Q: What surface does this minibinder cover on its target, a cyclic nucleotide-binding domain-containing protein from Actinomycetota? These are the starting sequences.

Target: MKRYSADCGGIDMTHEAFLGRVPIFEHCTPDEIESIVRVAQEHSYSAGQLIVTQGTPGQAFYLILSGRVGIERDGSVLGAFGPGDFFGEMSLLDNAPRSATIRAIDDTSCLMLSSWDFRGLLERTPSIAIKLLEVLSRRLRVADERMAR

Binder: SNKEIEKEYYKEEFSKAISLFRYVLEGRKKKREERGEEEESEEARELREKIEYYISLMEEFIAQ

Co-folded model of the target and the binder:
């Protein structure tokens, strides 16, 4: 448990400060960031390790804290994610299957939220829902551009 | 092909995004009704309309 209120000089702020800078959370209030940190878990993966497998039920949202991961689908590498990127956000309803396999390229650390916790945050915290929409609208623009070429 | 695989990846991701945002809109509507609020605020209306607009764009992408 963090001793946050008495000593806010940054010693206990590694994840909270980082979370406040990532796009999906960048306009969250301090209280909203604290609620995310309270329910989140940190998970570490060695280079080459599978994090999620295409086709399996989705149960969690992941945000990359350090390291890089590759995106693989049907034998093709589609790209990579690095610190501040997230994945798994779209498989939060009805155990929807993962659209891709995510594999650590380097030793990787992720902040993980269960589907329950992330859905609850979206329901209680409109600013997160708004930012997720903004991130997805940018991804739509990129997808349109890539498919048009 | 890699381009076709990538296209299917996006179609699946946007289909799920549509479901998620419809869930968010319905949850917000239920909470407003539970509080006895008869009208959406202007901010809530603008968000709903923005969500609905982006849902339509994602549906168009999927229909390709």
């Amino acid at each position: 448990m963090k001793r946050y209120s008495a000593d806010c000089g940054g010693i206990d702020m590694t994840h909270e400060a980082f979370l406040g800078r990532v796009p999906i959370f960048e306009h969250c209030t301090p209280d909203e960031i604290e609620s995310i940190v309270r329910v989140a878990q940190e998970h570490s993966y060695s280079a080459g390790q599978l994090i999620v497998t295409q086709g399996t039920p989705g149960q969690a949202f992941y945000l990359i804290l350090s390291g890089r991961v590759g995106i693989e689908r049907d034998g093709s590498v589609l790209g990579a994610f690095g610190p501040g990127d997230f994945f798994g956000e779209m498989s939060l309803l009805d155990n929807a299957p993962r659209s891709a396999t995510i594999r650590a390229i380097d030793d990787t650390s992720c902040l993980m939220l269960s589907s329950w916790d992330f859905r609850g945050l979206l329901e209680r915290t409109p600013s997160i829902a708004i930012k997720l929409l903004e991130v997805l609208s940018r991804r739509l623009r990129v997808a349109d551009e890539r498919m048009a070429r | 092909s890699n381009k076709e695989i990538e296209k299917e990846y996006y179609k699946e991701e946007f289909s799920k995004a549509i479901s998620l945002f419809r869930y968010v809109l319905e949850g917000r509507k239920k909470k407003r009704e539970e509080r006895g609020e008869e009208e959406e605020s202007e901010e809530a209306r603008e968000l709903r309309e923005k969500i609905e607009y982006y849902i339509s764009l994602m549906e168009e992408f999927i229909a390709q």

A: The binder's two helices lie across a largely hydrophobic helical face edged with charged residues, and the first also reaches neighbouring strands and loops. All structures and outcomes here are computational predictions, judged at the interface rather than measured.

Q: What happens with Tyr9 to Lys and Leu47 to Lys in the binder?

A: The modelled interface deteriorates, and the binder cannot be placed reliably. Tyr9 originally rests against the target's Ile71, Arg73, Leu78, Ser99 and Ala100, and Leu47 against its Ile130. Charged lysines probably suit these partly greasy sites poorly. The start remains the best design so far.

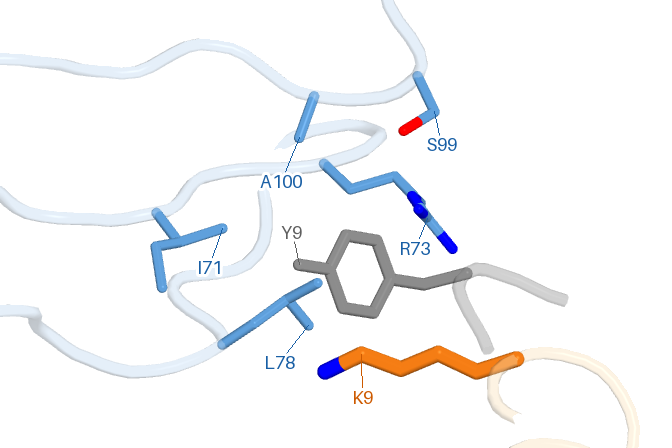
Tyr9 to Lys near target Ile71, Arg73 and Leu78, with the old side chain gray, the new one orange and target residues blue. Here and below, any dashes link polar atoms that lie close in one sampled model; the text counts only contacts that most of the models share.

Q: And Glu13 to Val with Tyr54 to Phe?

A: The modelled interface is essentially unchanged, so neither is kept. Valine gives up a hydrogen bond to target Ser99 but removes a negative charge near target Glu89, effects that may cancel. Phenylalanine meets the target's Leu133 and Ser137 as tyrosine does.

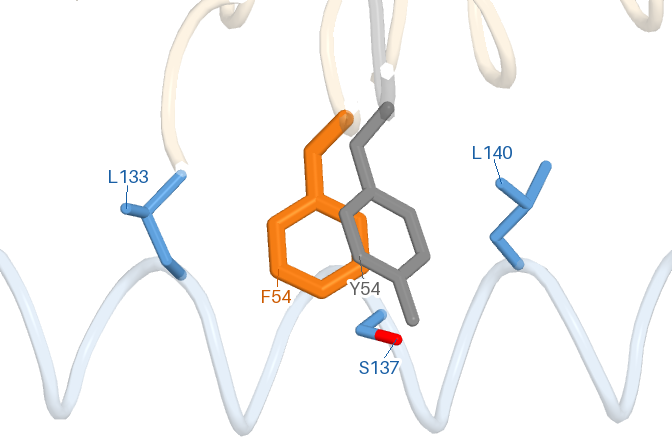
Tyr54 to Phe beside target Leu133, Ser137 and Leu140.

Q: What about Glu8 to Gln and Lys31 to Arg?

A: The modelled interface improves. On the first helix, position 8 only grazes target Arg73 either way, while Arg31 turns a faint contact with target Glu123 into a salt bridge. That pairing may help, though neither substitution appears alone. Both carry forward.

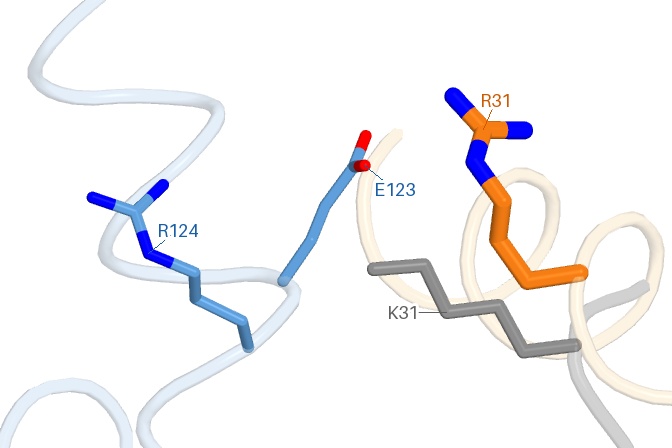
Lys31 to Arg beside target Glu123 and Arg124.

Q: On that background, what do Lys3 to Phe and Tyr9 to Met do?

A: They make the modelled interface deteriorate and are dropped. Phe3 still touches target Met147 but loses lysine's hydrogen bond to the backbone of target Arg149. Met9 retains the target's Arg73 and Leu78 while losing its Ile71, Ser99 and Ala100, suggesting that a broad ring fills this site better.

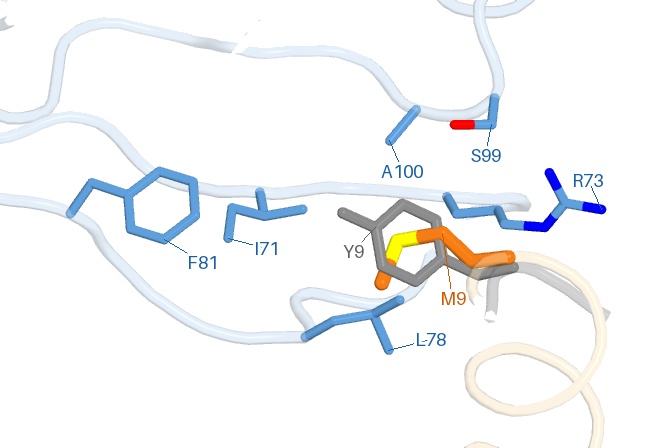
Tyr9 to Met among target Ile71, Arg73, Leu78, Ser99 and Ala100.

Q: How does Tyr23 to Trp fare with Val24 to Lys?

A: The modelled interface deteriorates, so neither stays. Trp23 adds target Glu123 to its neighbours. Lys24 trades valine's packing against the target's Leu122 and Glu123 for a hydrogen bond to the Leu122 backbone and contact with Ala129. Binder Arg28 also lets go of target Glu123, so the gains may not repay the disruption.

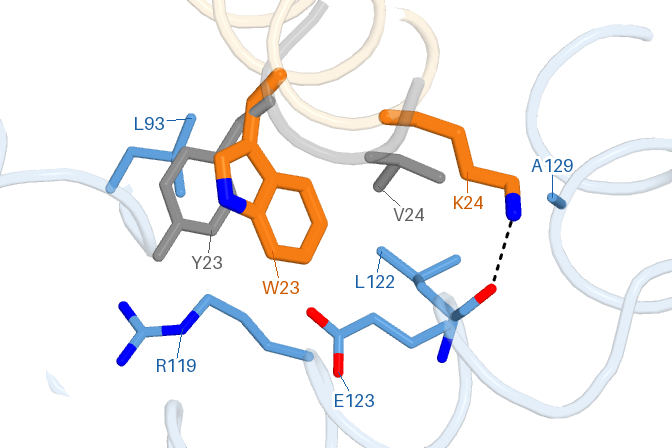
Tyr23 to Trp and Val24 to Lys near target Arg119, Leu122 and Glu123.

Q: And Leu20 to Ile with Phe21 to Leu?

A: This variant is set aside because the modelled interface deteriorates. Ile20 exchanges target Leu122 for Met90, and Leu21 keeps target Leu133 but loses Leu132. Both remain hydrophobic, so shape is the likely issue, although the pair leaves open which position matters.

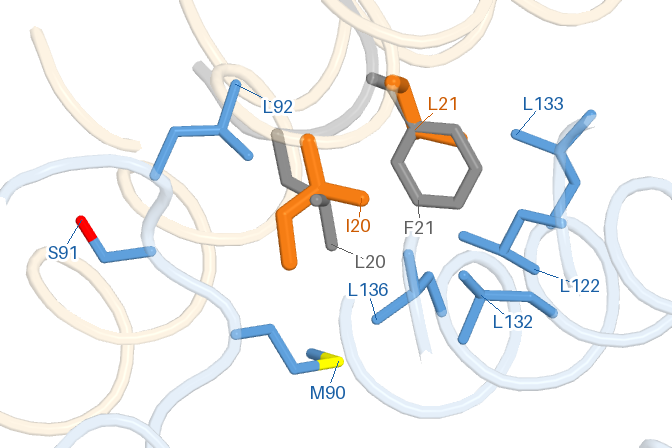
Leu20 to Ile and Phe21 to Leu among target Met90, Leu122, Leu132 and Leu133.

Q: What follows from Tyr23 to Ser and Leu57 to Arg?

A: The modelled interface improves, making this the best design so far. Ser23 gives up the ring's packing against target Leu93 and Arg119. On the second helix, Arg57 preserves contact with target Leu140 and adds a salt bridge to Asp144. Arginine plausibly suits this boundary, offering a hydrocarbon stem and a charged tip, but serine may contribute too.

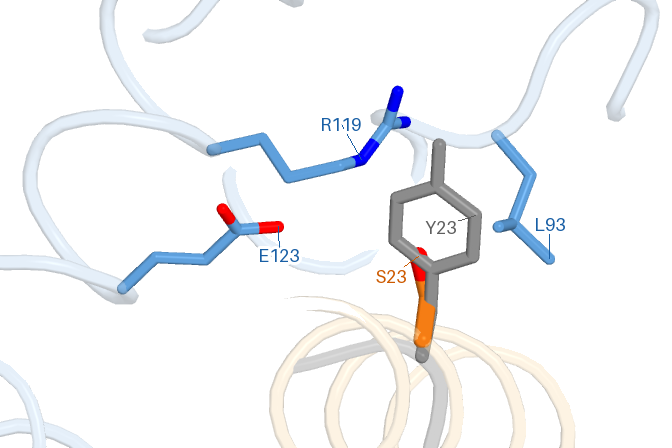
Tyr23 to Ser near target Leu93, Arg119 and Glu123.

Q: Suppose Lys7 to Arg accompanies Phe21 to Leu?

A: Then the modelled interface improves, and both carry forward. Arg7 touches target Met147 just as lysine does. Leu21 keeps target Leu133 but loses Leu132 and Leu136, while binder Leu47 and Met58 gain contacts with target Ala129 and Leu140, respectively. The second helix may settle better, though the contacts give no clear explanation.

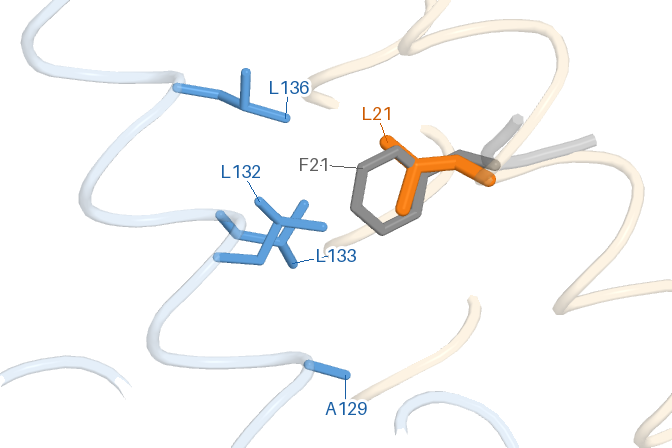
Phe21 to Leu beside target Leu132, Leu133 and Leu136.

Q: What about Tyr10 to Phe and Leu47 to Phe?

A: The modelled interface deteriorates sharply, and both are discarded. Phe10 keeps target Ala143 but loses Met147, while Phe47 adds target Ile130. Binder Glu12 and Tyr54 lose their hydrogen bonds to target Ser99 and Ser137. The missing hydroxyl or the added bulk may shift how the binder sits.

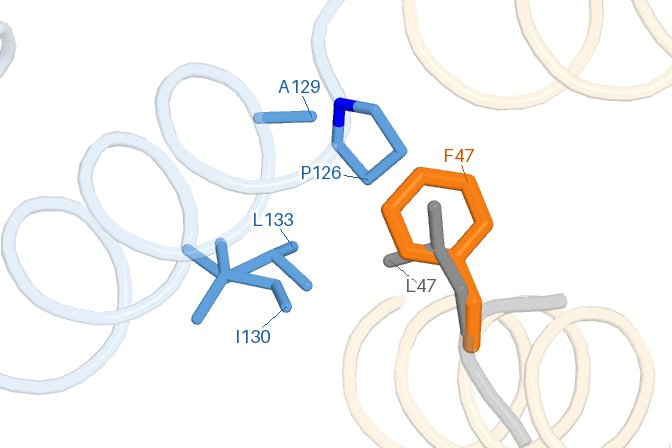
Leu47 to Phe near target Pro126, Ala129 and Ile130.

Q: How do Ile5 to Leu and Glu12 to Asn compare with the best design so far?

A: There is a large deterioration in the modelled interface, so neither is retained. Leu5 holds only target Asp74, losing Arg73 and Ser76. The shorter, neutral Asn12 loses both the salt bridge to target Arg73 and the hydrogen bond to Ser99. Together they probably loosen the hold on the strands and loops.

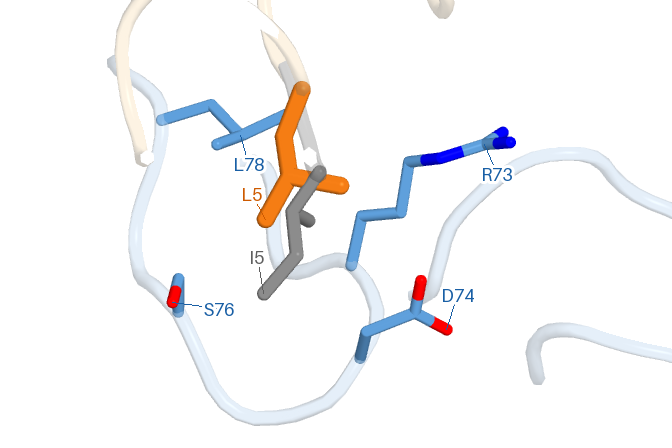
Ile5 to Leu beside target Arg73, Asp74 and Ser76.

Q: And Lys3 to Ile with Leu20 to Glu?

A: The modelled interface deteriorates greatly, and the pair is dropped. Ile3 loses the hydrogen bond to the backbone of target Arg149. Glu20 forms a salt bridge with target Arg119 and a hydrogen bond to the Leu92 backbone, but abandons leucine's packing against target Met90, Phe118 and Leu122. Those polar bonds may not cover the cost of putting charge in a hydrophobic site.

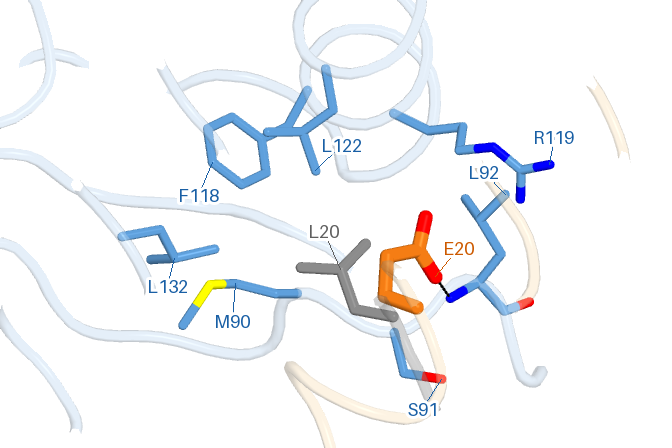
Leu20 to Glu among target Met90, Phe118, Arg119 and Leu122.

Q: What do Arg7 to Glu and Leu21 to Glu do?

A: With these, the modelled interface deteriorates, and neither stays. Glu7 still meets target Met147 but lies near the negatively charged Asp144. Glu21 touches target Ala129 as well as Leu133, and neither can balance its charge. Repulsion and the burial of an acid are both plausible costs.

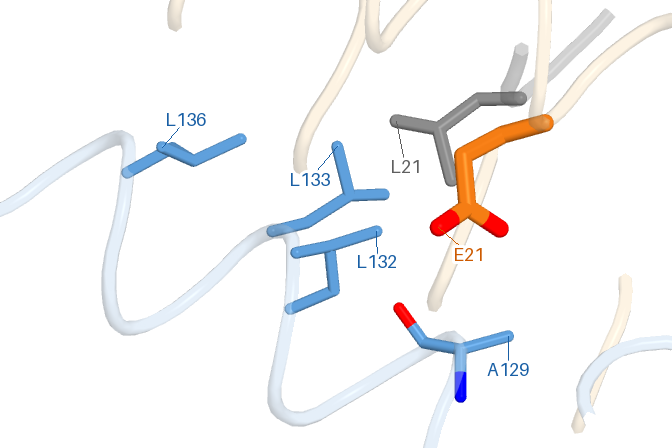
Leu21 to Glu near target Ala129 and Leu133.

Q: What happens with Asn2 to His and Ser23 to Trp?

A: The modelled interface deteriorates markedly, so both are left behind. His2 loses asparagine's hydrogen bond to target Ser76. Trp23 presses against target Arg119, which serine only brushes, and binder Glu13 ends up near the like charge of target Glu89. The large ring may displace the helix, but its effect cannot be separated from histidine's.

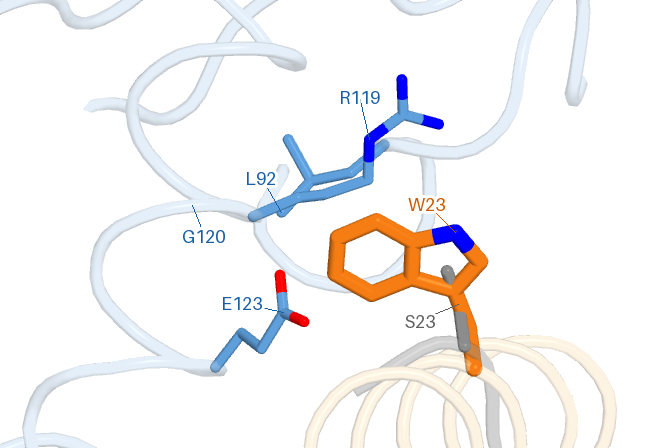
Ser23 to Trp beside target Leu92, Arg119 and Glu123.

Q: And Val24 to Tyr with Arg31 to Tyr?

A: The modelled interface deteriorates, and the best design so far stands. Tyr24 keeps the target's Leu122 and Glu123 and adds Ala129, while binder Leu47 loses target Pro126 and Ala129, which suggests crowding. Tyr31 finds no lasting partner, though Arg31 itself only skims target Glu123 and Arg124 in this background.

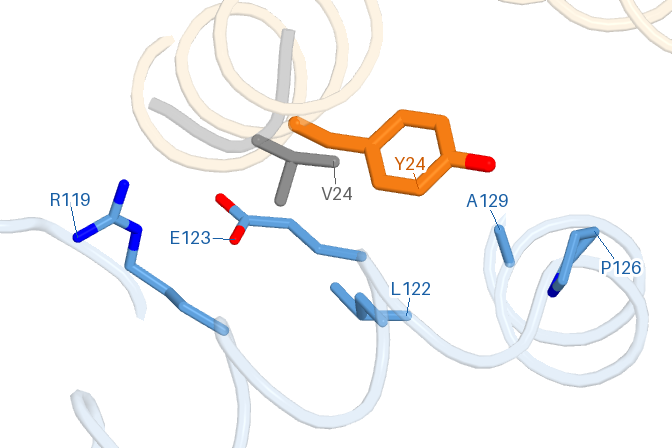
Val24 to Tyr near target Leu122, Glu123 and Ala129.

Q: How about Glu6 to Arg and Val24 to Gly?

A: The modelled interface deteriorates severely, with no dependable placement of the binder, and both are rejected. Arginine puts a positive charge where glutamate pairs with target Arg146. Glycine removes the side chain resting on target Leu122 and Glu123, and tends to destabilize helices. Either could be responsible.

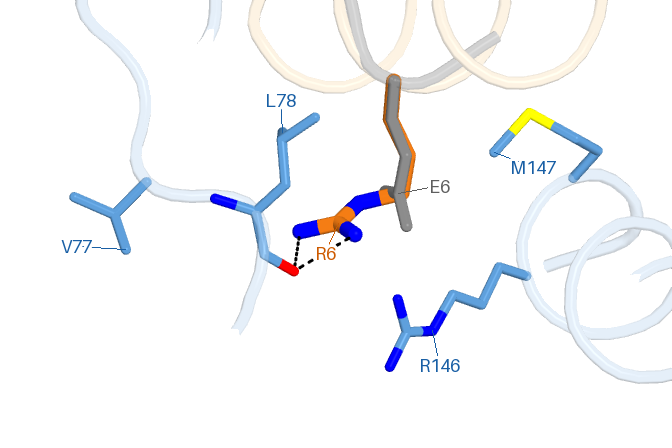
Glu6 to Arg near target Leu78, Arg146 and Met147.

Q: What comes of Glu13 to Thr and Leu20 to Ala?

A: The modelled interface deteriorates steeply, so neither is kept. Thr13 loses the hydrogen bond to target Ser99. Ala20 touches the target's Leu92 and Leu93 instead of Met90, Phe118, Arg119 and Leu122. Since an earlier pair tolerates valine at binder position 13, the loss of leucine is the likelier cause, though that is an inference.

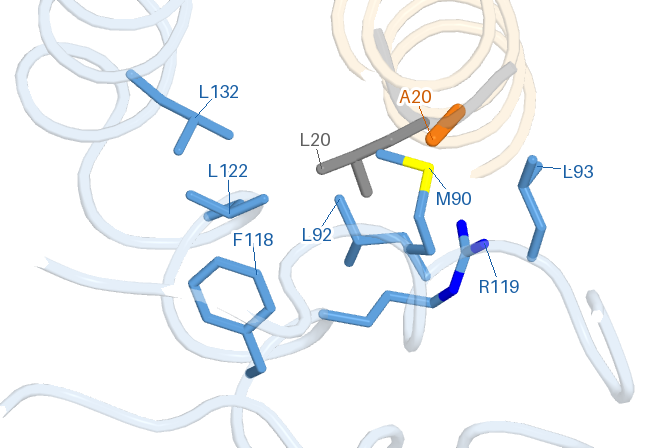
Leu20 to Ala among target Met90, Leu92, Phe118 and Leu122.

Q: And Tyr54 to Leu with Met58 to Ile?

A: The modelled interface holds about level, and the pair is not adopted. Leu54 loses the hydrogen bond to target Ser137 but keeps Leu133 and gains Ile130. Ile58 moves from target Leu140 to Leu133 and Ser137. This stretch seems to accept more than one hydrophobic arrangement.

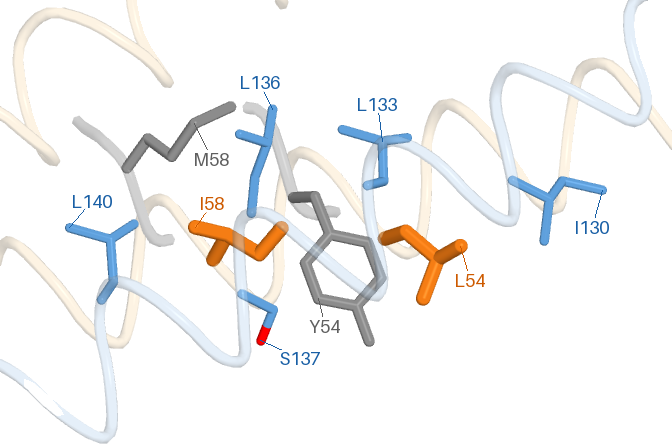
Tyr54 to Leu and Met58 to Ile beside target Ile130, Leu133, Ser137 and Leu140.

Q: Which design is best overall?

A: It combines Lys7 to Arg, Glu8 to Gln, Phe21 to Leu, Tyr23 to Ser, Lys31 to Arg and Leu57 to Arg. Its modelled interface improves greatly on the start and is predicted with confidence.

Sequence: SNKEIERQYYKEEFSKAISLLRSVLEGRKKRREERGEEEESEEARELREKIEYYISRMEEFIAQ

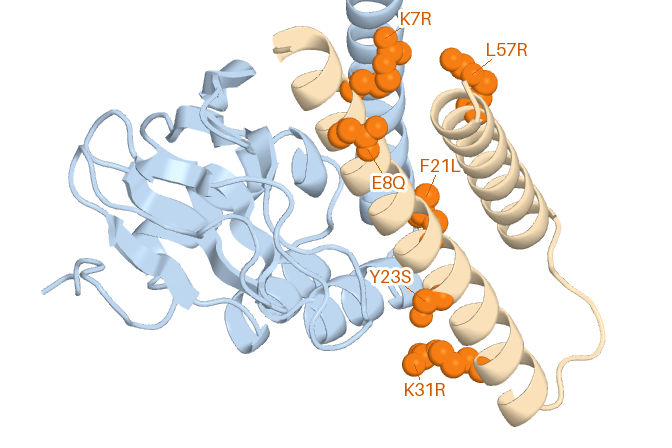
The whole final complex, with the target pale blue, the binder pale orange and side chains that differ from the start as orange spheres.

Q: So what does this target want from a binder?

A: The predictions favor a closely fitted hydrophobic centre. Binder Leu20 sits against target Met90, Phe118 and Leu122, with a compact Val24 alongside. Binder Phe14, Leu21, Ile51, Tyr54 and Phe61 cover the target helix bearing Leu133 and Leu140, while binder Ile5 and the aromatic Tyr9 cover the strands and loops.

Around that centre, they favor complementary charges: binder Glu6 with target Arg146, binder Glu12 with target Arg73, binder Lys16 with target Glu89, and binder Arg57 with target Asp144. Binder position 54 appears to tolerate several hydrophobic side chains.

Because the substitutions come in pairs, lessons about single positions remain inferences. The predictions disfavor variants that put acids at binder positions 20 or 21, shrink or reshape Leu20, remove the ring at 9, or break the salt bridges at 6 and 12. They also disfavor those with tryptophan at 23, tyrosine at 24 or phenylalanine at 47, even though these larger side chains touch more of the target.